# Nanobody variants against an Acinetobacter Rep protein

The surface covered by the binder comprised a helix near the target's N-terminus, a short strand at its C-terminus and the neighbouring loops. The target was an initiator Rep protein domain-containing protein from Acinetobacter, possibly a single domain of it. All structures and binding effects were model predictions, and experiments might show otherwise.

Target sequence: MHSFSVKELDQLIENDLKEKKKSSKLLIGYKLFNDLMNDPKFYAEVTDSALSATKRKYKNLKIKITTDKYQLHFE

Starting nanobody: QVQLQESGGGLVQAGGSLRLSCAASGRGSNFPNMGWFRQAPGKEREFVAAISWSGSSIKYVDSVKGRFTISRDNSKNTVYLEMNSLKPEDTAVYYCGANHRVTDPIYRQALYDYWGQGTQVTVSS

A model of the two together, with the target as the first chain:
């Protein structure tokens, strides 16, 4: 089983930025979020952006953690 | 809204080849996984092939292994199905599907949130 990487996430985000109707939010399932937090770059950026008590961002997308374990959805 | 648009279907003789395309458009159309399903008359829709964003995870139903190749061009938000050595039993409406999940394997139709309208593939003997 191949696990999803932060490198793959960055590629999806780059492709989303090229869309005419770019997204403002990234819905991430709770298990996927935990996996991504093992990456030092993702962890650092997300925790740095958490200066707002309940807000997290990654590459300027607002993160919403969801109950659909491995969801990855641009909104 | 998200739209999936299939193309490339048609009539071909056994042993022939076809290339199907599915273009995704609309906000949120960058899908971690995309795939192909097919439905022959009087049968349930069945899984054919699926591919992850990077191409690192690819799955085929056993009956098409070695004959069909799934690929994607992420710059065009398009997934392809190259179908070679076609047989009459490959005759079906082929549907493109997509979901917002990063789990492998993705054989189950119920995991797919978006579908195209389908394109007819007819293989004559």
């Amino acid at each position: 089983m191949h696990s999803f990487s932060v490198k793959e996430l960055d590629q999806l985000i780059e492709n989303d930025l090229k869309e005419k109707k770019k997204s403002s939010k990234l819905l991430i399932g709770y298990k996927l979020f935990n996996d991504l937090m093992n990456d030092p770059k993702f962890y650092a950026e997300v925790t740095d952006s958490a200066l707002s008590a309940t807000k997290r961002k990654y590459k300027n997308l607002k993160i919403k953690i969801t109950t659909d374990k491995y969801q990855l959805h641009f909104e | 809204q998200v739209q999936l648009q299939e193309s490339g279907g048609g009539l071909v003789q056994a042993g022939g080849s076809l290339r199907l395309s599915c273009a995704a458009s609309g906000r949120g159309s960058n899908f971690p996984n995309m795939g192909w399903f097919r439905q022959a008359p009087g049968k349930e829709r069945e899984f054919v092939a699926a591919i992850s964003w990077s191409g690192s995870s690819i799955k085929y139903v056993d009956s098409v292994k070695g004959r069909f190749t799934i690929s994607r061009d992420n710059s065009k938000n398009t997934v392809y199905l190259e179908m070679n050595s076609l047989k009459p039993e490959d005759t079906a409406v082929y549907y493109c599907g997509a979901n917002h999940r990063v789990t492998d394997p993705i054989y189950r139709q119920a995991l797919y949130d978006y579908w195209g309208q389908g394109t007819q593939v007819t293989v004559s003997s």

Residues were numbered sequentially along each chain, without an antibody numbering scheme. Each variant was made from the incumbent, the best design up to that point, and compared with it. All changes were in the binder, whose starting sequence had no reliable predicted pose on the target.

## Arg101 to Ser

Changing Arg101 to Ser produced weaker predicted binding. The change removed a long, positive side chain from CDR3, but neither design docked reliably, so no contact could explain the loss. Arg101 was retained.

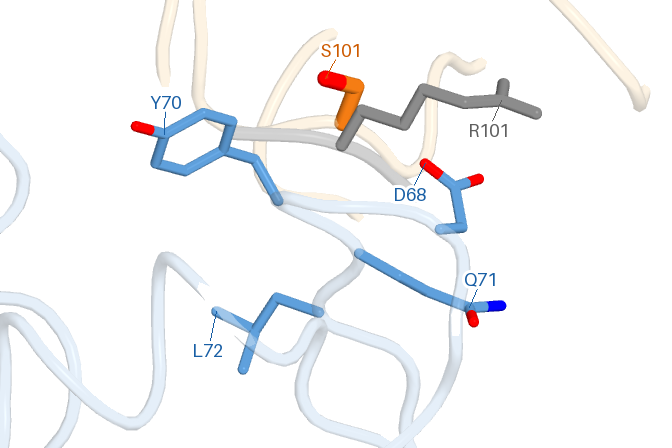
Arg101 to Ser near target Asp68, Tyr70, Gln71 and Leu72, with the old side chain in gray, the new one in orange and target residues in blue. In every panel, a dashed line is a polar contact in that particular model; a bond that most other predictions lack is treated as absent in the text.

## Ser54 to Arg

The binder was altered by Ser54 to Arg, and its predicted grip loosened. This CDR2 change added bulk and positive charge, but with the pose still uncertain the cause remained unknown. The starting design stayed the incumbent.

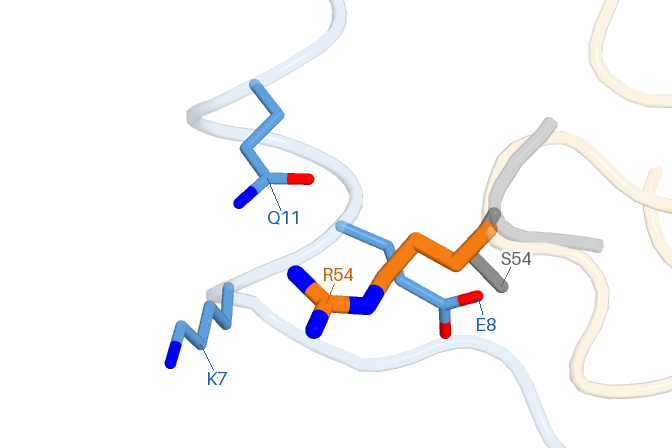
Ser54 to Arg near target Lys7, Glu8 and Gln11.

## Pro32 to Val

According to the model, Pro32 to Val probably raised affinity. A defined pose emerged, with the new CDR1 valine packed against Leu72 of the target's strand. Valine offers a compact hydrophobic surface and frees the backbone from proline's ring, and either property may have helped. This variant became the incumbent.

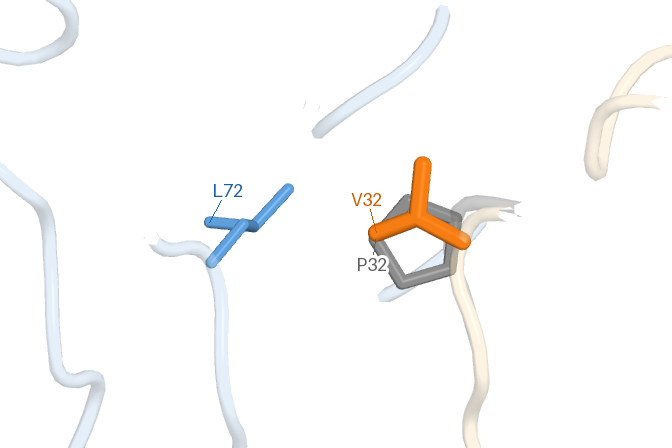
Pro32 to Val beside target Leu72.

## His100 to Thr, Val102 to Phe and Thr103 to Ala

Together, His100 to Thr, Val102 to Phe and Thr103 to Ala pushed predicted binding sharply downward, and the pose became uncertain. In the incumbent, these CDR3 residues lay along the target's strand. His100 made a backbone-to-backbone hydrogen bond with target Leu72, and both bonded to and packed against His73. Val102 paired its backbone with target Tyr70 and nestled against Phe4, Leu32 and Leu72, while Thr103 had no lasting contact. The loss could not be assigned to one change, and none was kept.

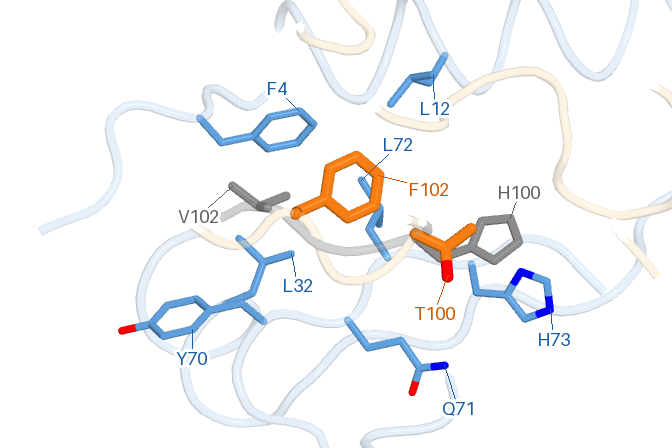
Val102 to Phe and His100 to Thr, laid onto the incumbent's pose, with target Phe4, Leu32, Tyr70, Leu72 and His73.

## Asn30 to Tyr

Asn30 to Tyr produced weaker binding in the model. The CDR1 asparagine had formed hydrogen bonds with target Asn15, Asp16 and Lys21 and packed against Asp16 and Phe74. With tyrosine the binder no longer docked reliably, perhaps because the ring was too large for this polar site. The change was discarded.

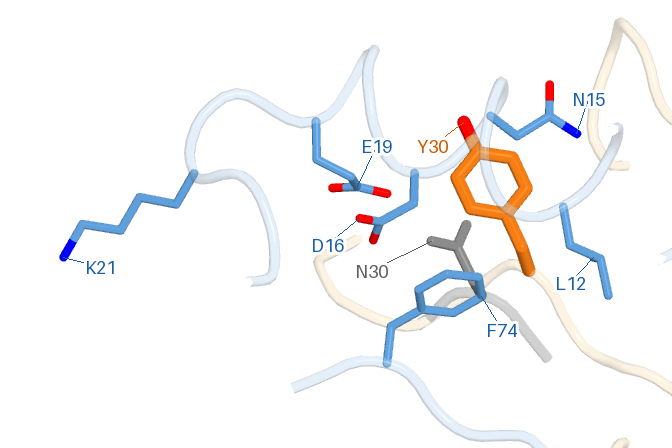
Asn30 to Tyr among target Asn15, Asp16, Glu19, Lys21 and Phe74.

## Ala110 to Ser

The change Ala110 to Ser left the binder's predicted grip about as it was. Neither residue made a persistent target contact from this CDR3 position, so the added hydroxyl apparently had little to act on. The incumbent kept Ala110.

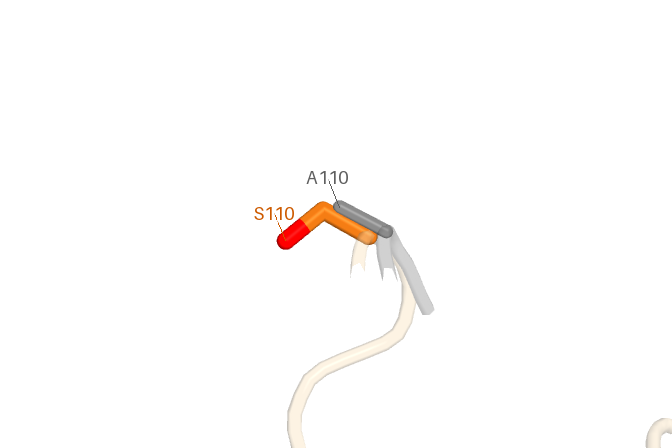
Ala110 to Ser, with no target residue near enough to be drawn.

## Asn30 to Ser

The model indicated that Asn30 to Ser probably increased affinity. Serine preserved the hydrogen bonds to target Asp16 and Lys21 and the packing on Phe74, but gave up the bond to Asn15. That target residue instead formed a backbone hydrogen bond with the binder's framework Asn74, while binder Ser29 lost its bond to target Lys21. A smaller polar side chain may have let the loop settle more comfortably. Ser30 was carried forward.

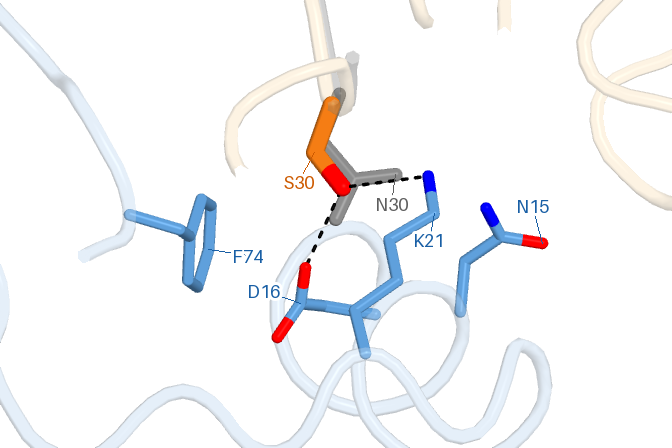
Asn30 to Ser with target Asn15, Asp16, Lys21 and Phe74.

## Arg101 to His

Arg101 to His moved predicted binding downward. The incumbent's arginine formed a salt bridge with target Asp68, whereas histidine made a hydrogen bond to it and packed against Asp68 and Gln71. Histidine is shorter and mostly uncharged, and in this background its contacts apparently did not make up for the ion pair. Arg101 stayed.

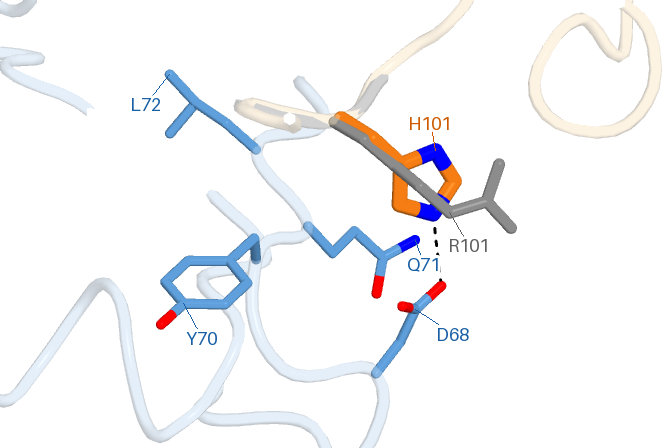
Arg101 to His beside target Asp68, Tyr70, Gln71 and Leu72.

## Ser30 to Ala

Ser30 to Ala produced much weaker predicted binding. The hydrogen bonds to target Asp16 and Lys21 and the packing on Phe74 disappeared, and alanine only grazed Asn15. Binder Asn74 also lost its bond to target Asn15, although binder Ser56 came to rest against target His2. Since alanine is serine without the hydroxyl, that group probably held this part of CDR1 in place. Ser30 was retained.

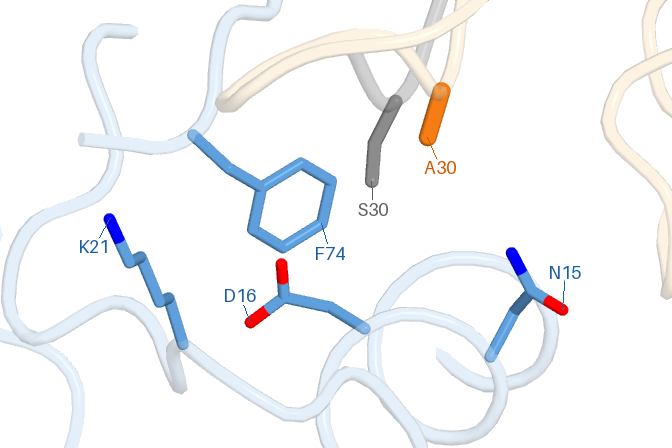
Ser30 to Ala with target Asn15, Asp16, Lys21 and Phe74.

## Val32 to Leu, His100 to Leu and Val102 to Phe

When the binder received Val32 to Leu, His100 to Leu and Val102 to Phe, its predicted grip loosened greatly and no dependable pose remained. All three original residues had contacted target Leu72, the valines by packing and His100 through its backbone. Larger side chains may have crowded that spot, and leucine at position 100 could not supply a side-chain hydrogen bond to target His73. The effects were not separable, and the incumbent stood.

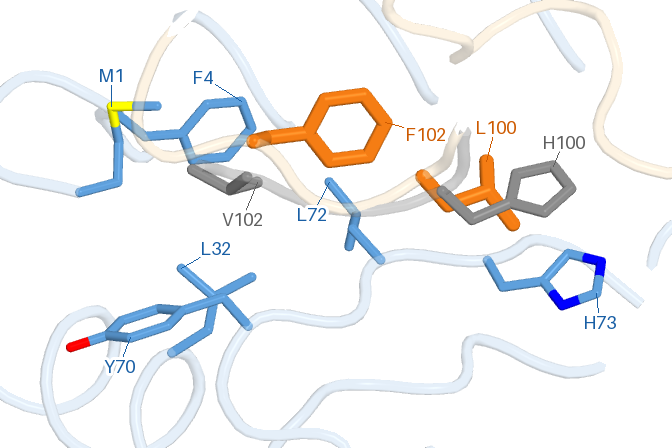
Val102 to Phe and His100 to Leu, laid onto the incumbent's pose, with target Phe4, Leu32, Tyr70, Leu72 and His73.

## Val102 to Tyr

According to the model, Val102 to Tyr probably lowered affinity by a wide margin. Valine had fitted against target Phe4, Leu32 and Leu72 while its backbone bonded to Tyr70, but the tyrosine variant had no settled pose. The hydrophobic pocket was probably too small for an aromatic ring, which also agreed with both variants containing Phe102. Val102 was kept.

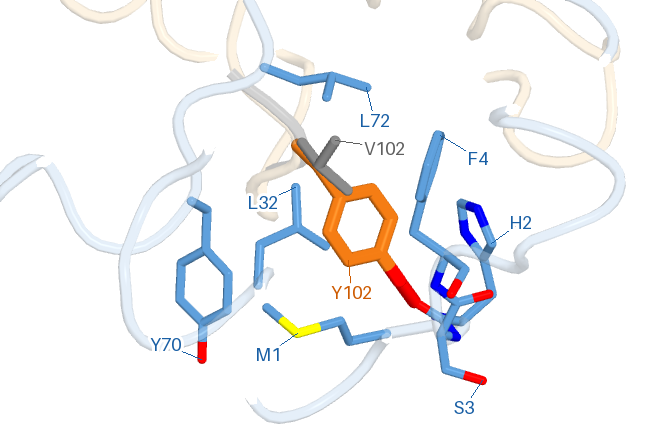
Val102 to Tyr among target His2, Phe4, Leu32, Tyr70 and Leu72.

## Gly28 to Asp

Gly28 to Asp pushed predicted binding down. The CDR1 glycine had only brushed target His73 and Phe74, whereas aspartate packed against His73 and formed a hydrogen bond with it. Binder His100 lost its own bond to that histidine, so the new contact seemed to displace an existing one. The loop may also have needed glycine's flexibility. The change was dropped.

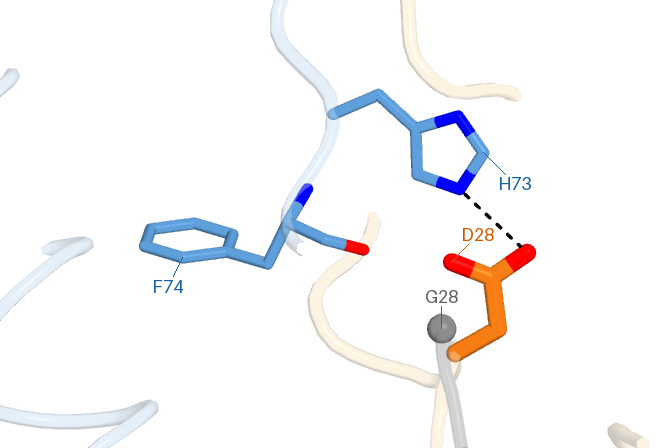
Gly28 to Asp beside target His73 and Phe74.

## Arg101 to Leu

Arg101 to Leu produced weaker computed binding. Leucine packed against target Gln71 but could not replace the salt bridge to Asp68. As with the other single changes at this position, removing the positive charge appeared costly. The incumbent kept its arginine.

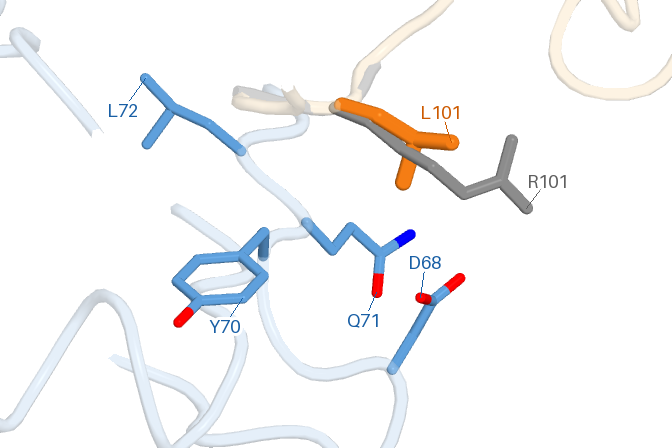
Arg101 to Leu beside target Asp68, Tyr70, Gln71 and Leu72.

## Asp104 to Tyr

The binder was altered by Asp104 to Tyr, which slackened its predicted grip. Both side chains packed against target Met1 from CDR3, so the contacts did not explain the decline. Asp104 stayed.

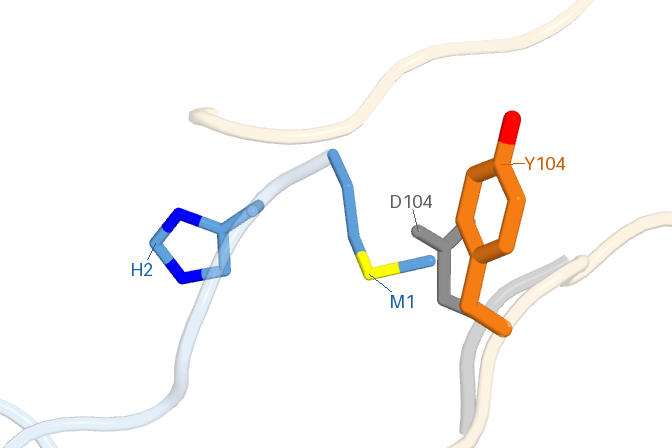
Asp104 to Tyr near target Met1 and His2.

## Trp53 to Met

In the model, Trp53 to Met probably improved affinity. The CDR2 tryptophan had lain against Gln11, Leu12 and Asn15 of the target's helix, and methionine exchanged that packing for a backbone hydrogen bond with Asn15. Binder Ser54, Ser56 and Ser30 gained packing on target Leu12, Glu8 and Asp16, respectively, while the bonds from Ser30 to target Lys21 and from binder Asn74 to target Asn15 were lost. The slimmer, more flexible side chain may have allowed CDR2 to approach the helix. This variant became the incumbent.

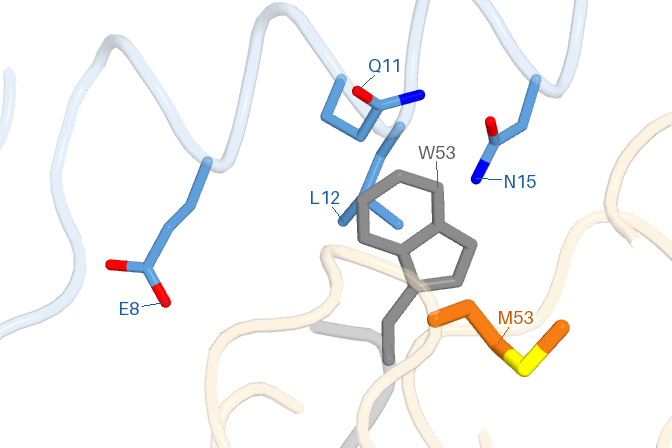
Trp53 to Met against target Glu8, Gln11, Leu12 and Asn15.

## Ser57 to Val

Ser57 to Val moved predicted binding little in either direction. Neither side chain engaged the target consistently from this CDR2 position, which probably explained the tolerance. Ser57 was retained.

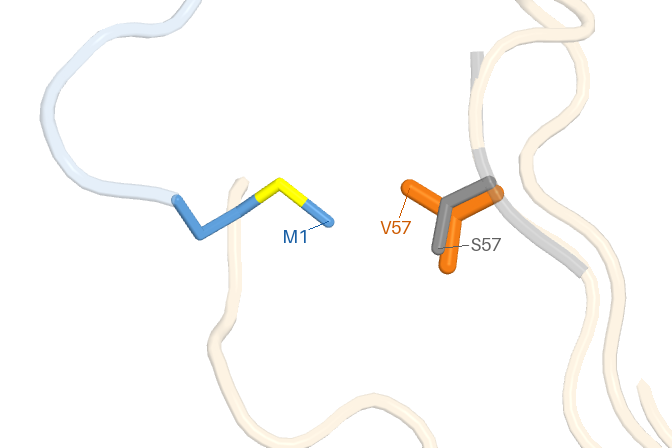
Ser57 to Val near target Met1.

## Ser30 to Asp

Ser30 to Asp produced far weaker predicted binding. Serine had bonded to target Asp16 and packed against it and Phe74, whereas the aspartate variant could not be placed reliably. A carboxylate here would probably be repelled by target Asp16 and nearby Glu19, and could not donate a hydrogen bond as serine and asparagine could. The incumbent was unchanged.

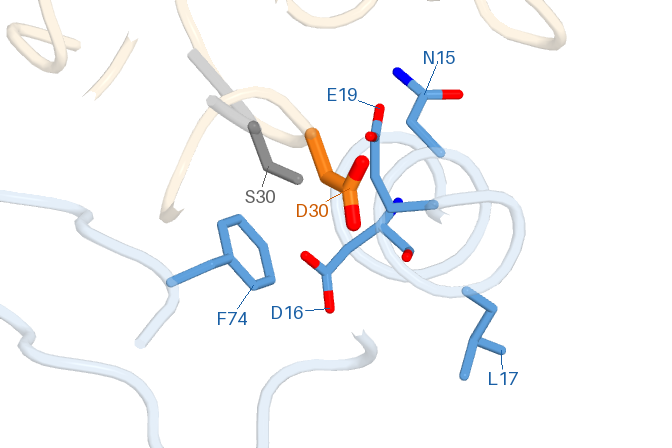
Ser30 to Asp, laid onto the incumbent's pose, with target Asn15, Asp16, Glu19 and Phe74.

## Arg101 to His, Pro105 to Glu and Asp113 to Ser

With Arg101 to His, Pro105 to Glu and Asp113 to Ser in CDR3, the binder's predicted grip tightened. His101 again traded the salt bridge with target Asp68 for a hydrogen bond and packing on Asp68 and Gln71. Positions 105 and 113 made no lasting target contact before or after, so the contacts left the gain unexplained. His101 alone had been unfavorable before Met53 was introduced, suggesting that its effect depended on context or that the other changes outweighed it, perhaps through loop shape. All three were kept.

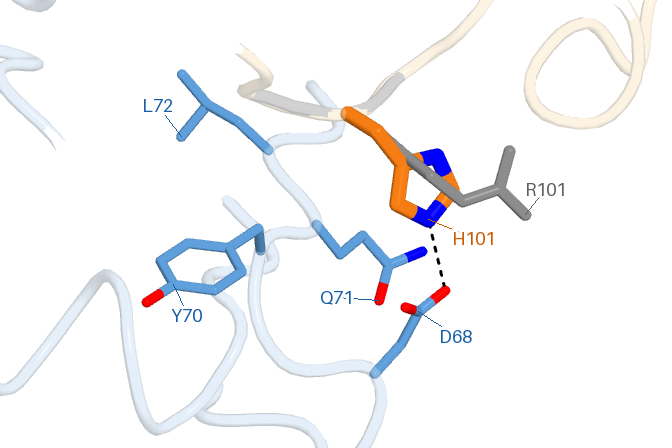
Arg101 to His with target Asp68, Tyr70, Gln71 and Leu72.

## The best design and what the predictions favored

The best design carried Asn30 to Ser, Pro32 to Val, Trp53 to Met, Arg101 to His, Pro105 to Glu and Asp113 to Ser. It was predicted to bind far better than the starting nanobody, with a well-defined interface.

Final sequence: QVQLQESGGGLVQAGGSLRLSCAASGRGSSFVNMGWFRQAPGKEREFVAAISMSGSSIKYVDSVKGRFTISRDNSKNTVYLEMNSLKPEDTAVYYCGANHHVTDEIYRQALYSYWGQGTQVTVSS

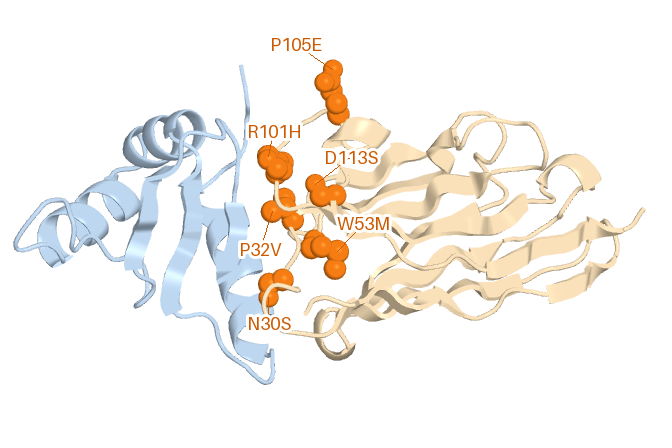
The final complex, with the target in pale blue, the binder in pale orange and side chains that differ from the start as orange spheres.

Along the target's strand, the predictions favored backbone pairing of binder His100 and Val102 with target Leu72 and Tyr70, with His100 also bonded to target His73. Compact hydrophobic side chains suited this region: binder Val102 packed against target His2, Phe4, Leu32 and Leu72, and binder Val32 against target Leu12 and Leu72. Position 101 was best served by a hydrogen-bond donor able to reach target Asp68. Arginine outperformed every single replacement, and histidine advanced only alongside other changes.

Along the helix, the predictions favored a small hydrogen-bond donor at binder position 30, facing target Asp16, and methionine over tryptophan at position 53. Binder Ser54 and Ser56 covered target Leu12 and Glu8, while framework Asn74 and Asn77 bonded to target Asn15 and Glu19. The changes to avoid were an aromatic ring at position 102, a bulky, acidic or nonpolar residue at position 30, and an aspartate at position 28 that competed for target His73.